Scientist: The target is the KINB signaling pathway activation protein from an unclassified Bacillus.

Target sequence: MNVITTFTEKRRQKQMKYERSVLREVNIEELKRKVQEFFGSTRLTAGLFKNPGILEACYDVALESYLLGANLSKFAHSGEAIESTLKRCEPEETHLIDTLYNFLLYWGAGEEGFYSEALYFQCEQYVRSWWMAGYEKGRRRYKLRLH

Starting binder: DEREELEEGLSEISPEAGEIFRERIAKGGGIGRRIFRLLMVYVQNALREMDDEEEREEKSRRLDRLADRYEEAEDSDDADPEVAAQLAEAIAEA

Predicted structure:
Amino acid sequence: MNVITTFTEKRRQKQMKYERSVLREVNIEELKRKVQEFFGSTRLTAGLFKNPGILEACYDVALESYLLGANLSKFAHSGEAIESTLKRCEPEETHLIDTLYNFLLYWGAGEEGFYSEALYFQCEQYVRSWWMAGYEKGRRRYKLRLH
Amino acid sequence: DEREELEEGLSEISPEAGEIFRERIAKGGGIGRRIFRLLMVYVQNALREMDDEEEREEKSRRLDRLADRYEEAEDSDDADPEVAAQLAEAIAEA
């Protein structure tokens, strides 16, 4: 009983400490700014500023995207091209994009003819922007952690 | 009890983090891994804005201890059972 639970507990604790370490440098004002940058011209603007649940969802996906990029930055040290690294996480990145898109479509679009194709591209650009930020930071942090 | 200590420590550093924590508890939810990460971002940003380096380091050390204790307690509260219960109730209502 305790052996399997202890192993899972240690793995989860290491992952949470890693995530906290990586996220330490994320700027909260940048989180706010990127929501406005990628979604400020959409019909979600009124909902975003009035519904904190929508903002929290955007922030959560941003942090997940950042962590994904940071985790995969290790392949830069082996000389892998960033395009190849993106292919490694294509399912995970697509999941994040779809999750954000469906959430915003369901909770944020309202009744008027919202342009779902435009929203999907904005979600894609938003997720990729955070992925890239995490990838770059992960490269720098990895080198510093090598003593 | 440990949640109360965590809320107090978060609020001392970042009022916004404290508000998020309280709002989640008021809705009957727990503090899961996703919300915990967001709370940490808020407090780390608040720490970076402190002018007094000695105070910043003291609060950073306290925050690290609180985060370590939360990570141990979360192992004991596998998943976010209050959020899960809230979702189950909403599904049953549909």

Colleague: All structures and binding effects here come from computer prediction, not laboratory measurement.

Scientist: What do the binder swaps L38M, D68V and E72Q do? L38 rests against target Y59, D68 forms a salt bridge with target R20, and E72 grazes target Q13.

Colleague: The predicted effect is strongly negative, and the binder has no reliable placement. Valine cannot pair with R20, which may contribute, but the swaps cannot be judged separately.

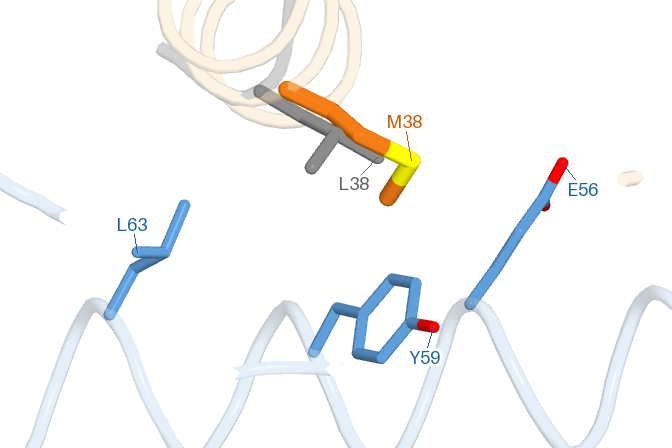
L38M beside target E56, Y59 and L63, with the old side chain gray, the new one orange and target residues blue. Here and below, any dashes link polar atoms that lie close in one sampled model; the text goes by what most predictions agree on, which may be fewer bonds.

Scientist: What about E16Y, D64K and E71Q? Binder E16 pairs with target K32, while D64 and E71 pair with target R20, and E71 also touches target M16.

Colleague: Here too the predicted effect is strongly negative, with no trustworthy pose. Removing acids around R20 and putting a lysine nearby probably spoils the charge match.

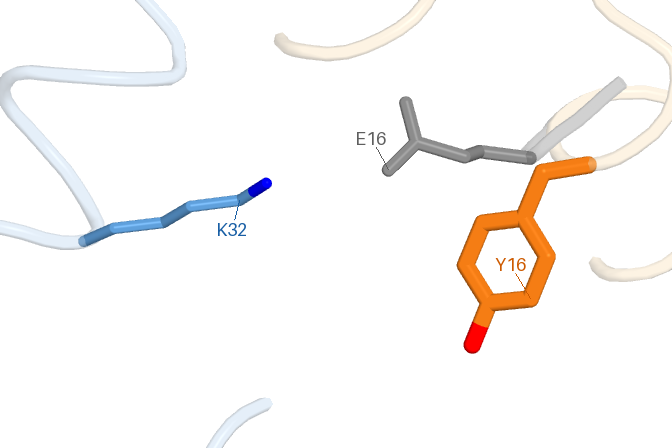
E16Y near target K32, with the variant overlaid on the earlier pose.

Scientist: Take F36M, L38R and E74M. F36 has no steady contact, L38 meets target Y59, and E74 bonds to target R12 and touches target M16.

Colleague: The predicted effect is negative, and the placement is uncertain. Arginine may fit poorly where leucine lay against an aromatic ring, though E74's salt bridge is also sacrificed.

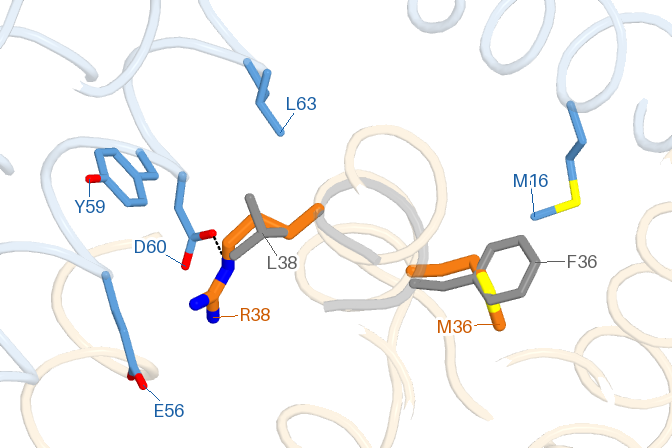
L38R and F36M with target M16, E56, Y59, D60 and L63.

Scientist: And N45D, D64S and E74G? N45 hydrogen-bonds to the target backbone at V26 and I28, while D64 and E74 pair with target R20 and R12.

Colleague: This variant has a negative predicted effect and no dependable pose. Aspartate lacks asparagine's ability to donate a side-chain hydrogen bond, and the other swaps remove acids, so each could contribute.

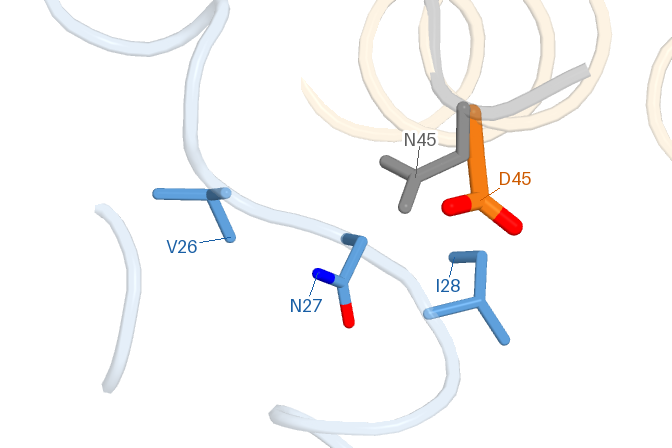
N45D beside target V26, N27 and I28.

Scientist: How about R48L, E74L and D75N? R48 bonds to the target backbone at R24 and V26. E74 and D75 pair with target R12, though D75 also sits near the like-charged target E9.

Colleague: The predicted effect is about neutral, so the starting design remains the current lead. Positions 48 and 75 disengage, and L74 only brushes target M16. The binder shifts, bringing its V83 and I91 against target T99 and Y106, which may offset the losses.

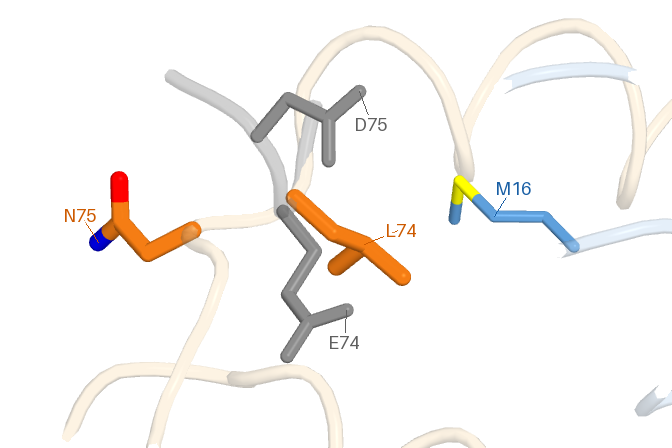
D75N and E74L near target M16, with the old binder overlaid on the new pose.

Scientist: What happens with M40Q, R48N and D75E? M40 lies against target R20, R48 holds the target backbone, and D75 bonds to target R12 and Q13.

Colleague: Their predicted effect is negative. Q40 adds a hydrogen bond to R20's backbone, but N48 and E75 make no lasting contact. The pose moves and binder E16 loses target K32. The previous variant tolerates losing the contacts at 48 and 75, so those alone are an incomplete explanation.

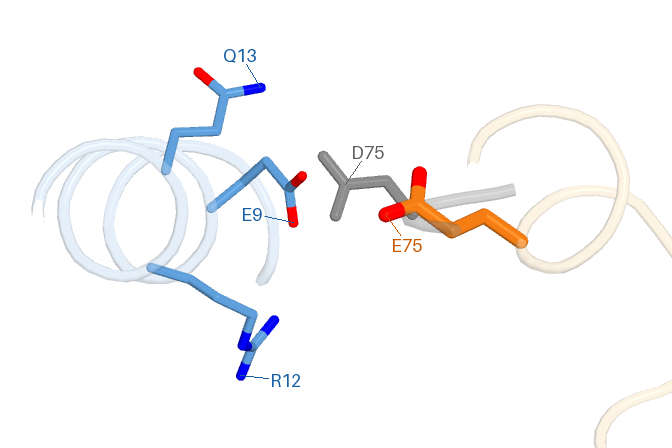
D75E with target E9, R12 and Q13.

Scientist: Consider D68E, E74G and D75G. D68 pairs with target R20, and the other acids with target R12.

Colleague: The prediction is negative, without a credible pose. Adjacent glycines may loosen the loop, and glutamate's extra length may suit position 68 poorly.

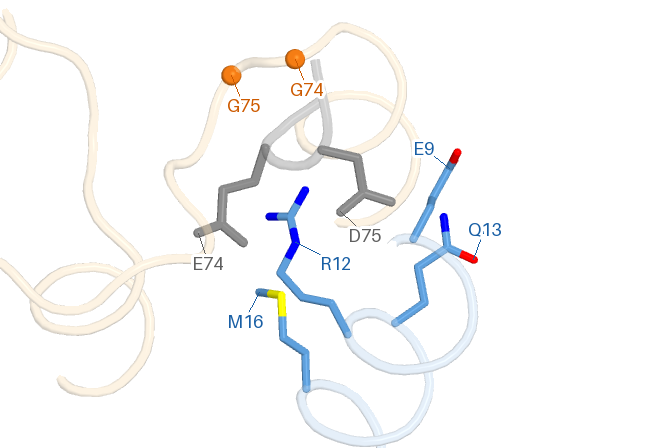
D75G and E74G near target E9, R12, Q13 and M16, with the variant overlaid on the earlier pose.

Scientist: What of Y42L and A46K? Y42 touches target I28, and A46 has no regular partner.

Colleague: The predicted effect is positive, and this becomes the current lead. L42 still touches I28, while K46 stays free. The binder shifts: its L38 reaches target L63, D68 pairs with target K17, and A84 meets target E56, although the salt bridges from binder E16 and R24 go. The smaller leucine may permit better seating, but neither swap is isolated.

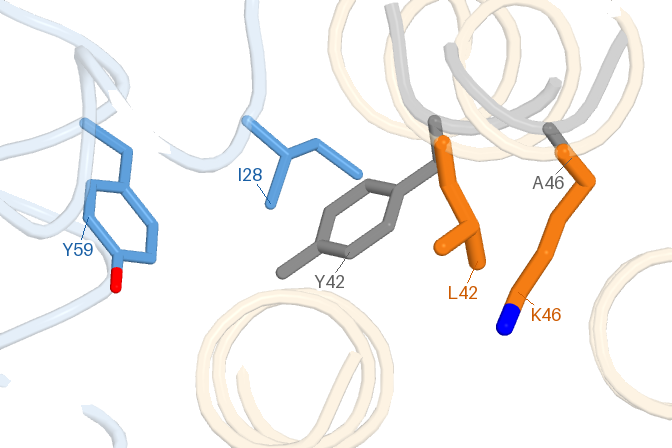
Y42L and A46K near target I28 and Y59.

Scientist: From there, what do R37Y, E71L and A84R do? R37 pairs with target E19 and E64 and touches target L23. E71 contacts target M16 and R20, and A84 meets target E56.

Colleague: Together they have a negative predicted effect. Y37 packs broadly and hydrogen-bonds to E19, L71 keeps M16, and R84 pairs with target E56 and D60. These gains apparently fail to replace the salt bridges lost at 37 and 71.

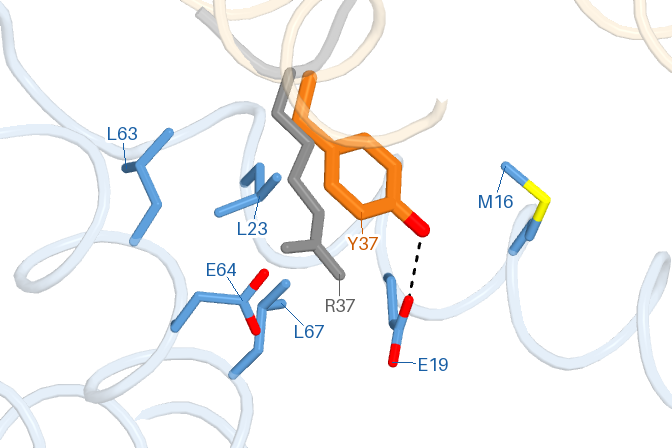
R37Y among target M16, E19, L23, L63, E64 and L67.

Scientist: And E72Q with A94D? E72 touches target Q13. A94 rests on target I28, and its backbone bonds to target K32.

Colleague: The predicted effect comes out negative. Q72 keeps Q13, and D94 keeps the backbone bond but loses I28. A charged group is probably a poor neighbor for that hydrophobic side chain.

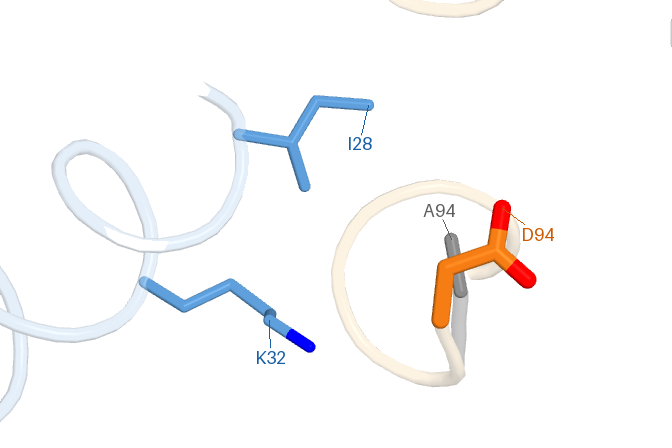
A94D beside target I28 and K32.

Scientist: What about D64E and E89M? D64 forms salt bridges with target K17, R20 and R24, and E89 skims target P52.

Colleague: The predicted effect is essentially neutral, and the current lead stays. The new glutamate keeps R20 and R24 but loses K17, while M89 settles against P52. Keeping the charge at 64 may be what makes this tolerable.

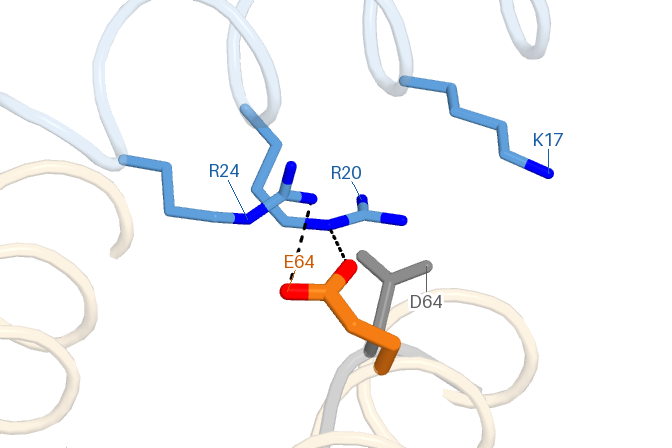
D64E with target K17, R20 and R24.

Scientist: Take R37F and E71Y, replacing the arginine that pairs with target E19 and E64 and the glutamate that pairs with target R20.

Colleague: That gives a negative predicted effect. F37 lies against target E19, L23 and L67, and Y71 against target M16. Binder R33 picks up E19 and E64, yet aromatic packing seems a poor substitute for the original charges.

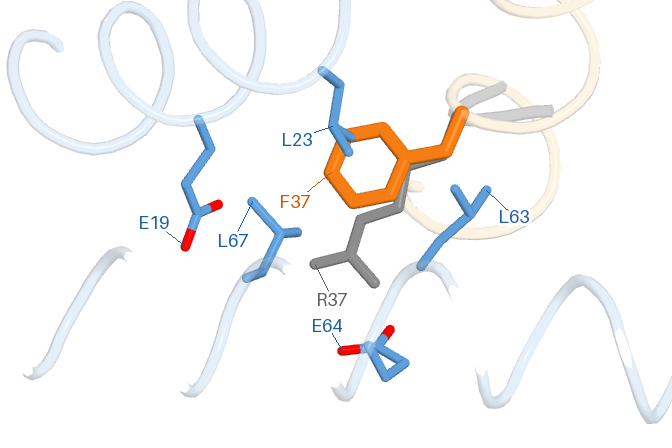
R37F among target E19, L23, L63, E64 and L67.

Scientist: How do M50I, E72Q and A84L fare? M50 has no steady contact, E72 touches target Q13, and A84 touches target E56.

Colleague: Their predicted effect is positive, making this the current lead. I50 stays off the target, Q72 only grazes Q13, and L84 still meets E56. Binder L38 and L42 actually lose their packing, so the contacts do not explain the gain. E72Q also appears in unfavorable variants and cannot be credited alone.

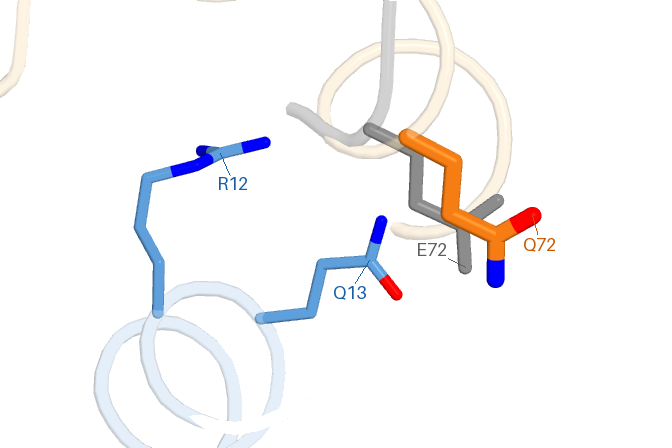
E72Q near target R12 and Q13.

Scientist: What follows from D68E and L84A? D68 pairs with target K17 and R20, and L84 rests on target E56.

Colleague: The effect is predicted to be negative. E68 keeps only R20, A84 still touches E56, and binder M40 and A67 come away from R20. Both variants with D68E fare worse, hinting that the shorter acid fits better, but losing leucine's bulk could also matter.

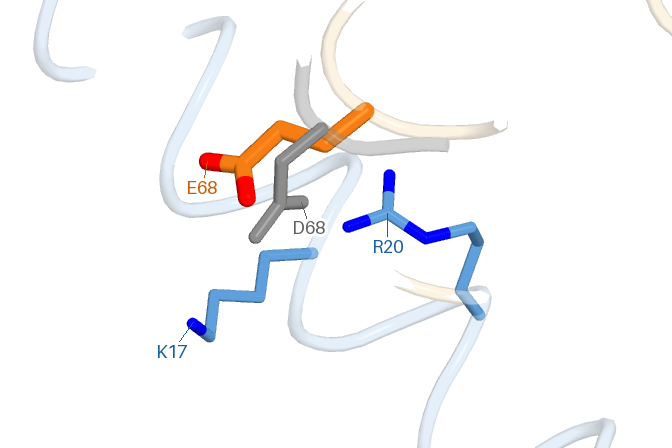
D68E with target K17 and R20.

Scientist: And R37L, A67L and I91V? R37 pairs with target E19 and E64, A67 touches target R20, and I91 lies on target I28 and Y59.

Colleague: A negative effect is predicted. Positions 67 and 91 keep their partners, while L37 packs against target L63 and E64 without salt bridges. R37 is replaced here with E71 intact, strengthening the inference that its charge matters.

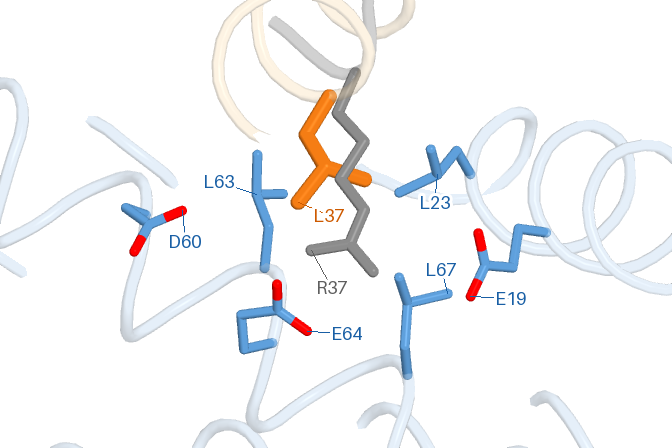
R37L among target E19, L23, D60, L63, E64 and L67.

Scientist: What about R34E, Y70F and E74S? R34 pairs with target E56 and D60, while Y70 and E74 have no steady contact in the current lead.

Colleague: The predicted effect is positive, and this variant becomes the current lead. E34 hardly reaches D60, but F70 and S74 both touch target M16, and S74 makes a backbone hydrogen bond with target Q13. Binder F36 also meets M16, and R33 lies along target Q15 and E19. Closer packing around the methionine plausibly outweighs the lost salt bridges, though the credit is shared.

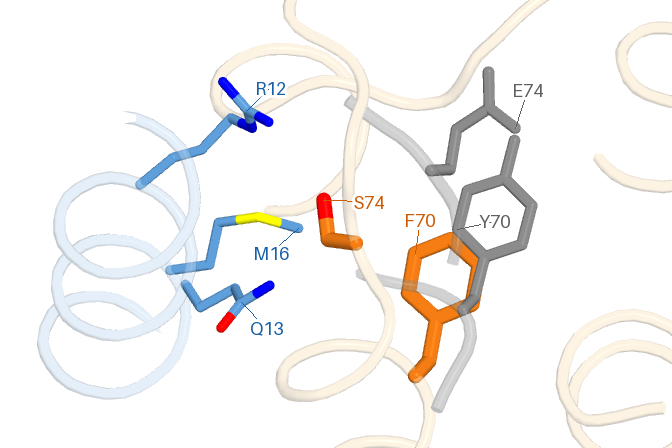
E74S and Y70F near target R12, Q13 and M16.

Scientist: And E71L with A85S? E71 lies against target M16 and K17 and pairs with target R20, while A85 touches target P52.

Colleague: The predicted effect is strongly negative. S85 keeps P52, but L71 retains only M16, and binder R33 loses its packing and its salt bridge to target E64. Every variant replacing E71 fares worse, suggesting that its charge matters, although it never changes alone.

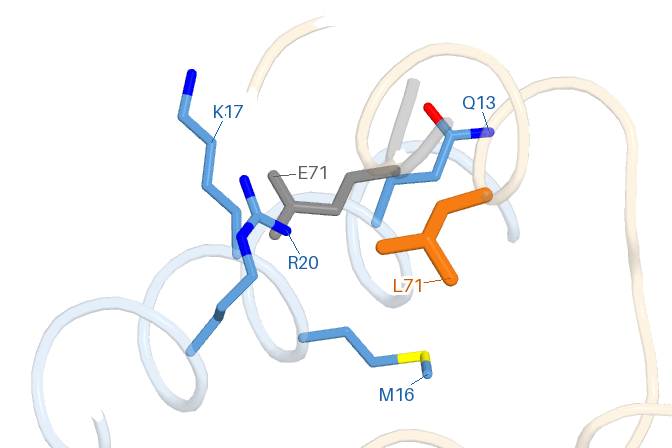
E71L with target Q13, M16, K17 and R20.

Scientist: Which design is best overall?

Colleague: The one carrying Y42L, A46K, M50I, E72Q, A84L, R34E, Y70F and E74S. It is predicted to be far better than the start, with a confidently modelled interface.

Its sequence: DEREELEEGLSEISPEAGEIFRERIAKGGGIGREIFRLLMVLVQNKLREIDDEEEREEKSRRLDRLADRFEQASDSDDADPEVLAQLAEAIAEA

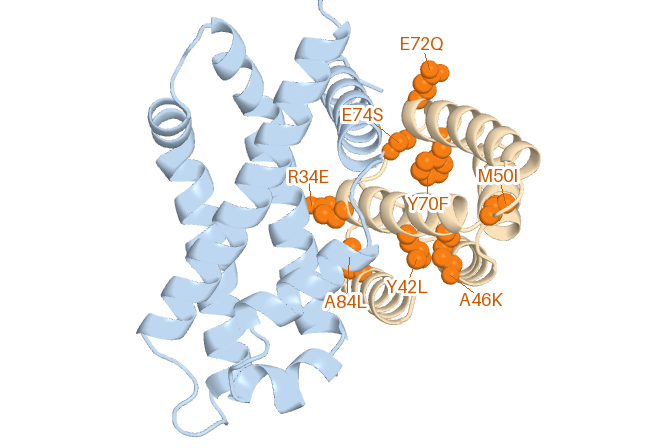
The whole final complex, with the target pale blue, the binder pale orange and side chains that differ from the start as orange spheres.

Scientist: So what does this target want from a binder?

Colleague: The predictions favor matched charges with packing around them. Binder R37, supported by R33, faces the acidic patch of target E19, D60 and E64. Acids at binder 64, 68 and 71 face target K17, R20 and R24, with aspartate apparently preferred at 68.

They also favor hydrophobic side chains at binder F36 and F70 around target M16, V41 against target L23 and L63, and I91 and A94 against target I28. Binder N45 and R48 hydrogen-bond to the target backbone, though R48 seems more dispensable.

The predictions disfavor trading R37 or E71 for hydrophobic or aromatic residues, stripping acids from around target R20, and placing an acid beside target I28. Since the swaps always come in groups, each preference is an inference.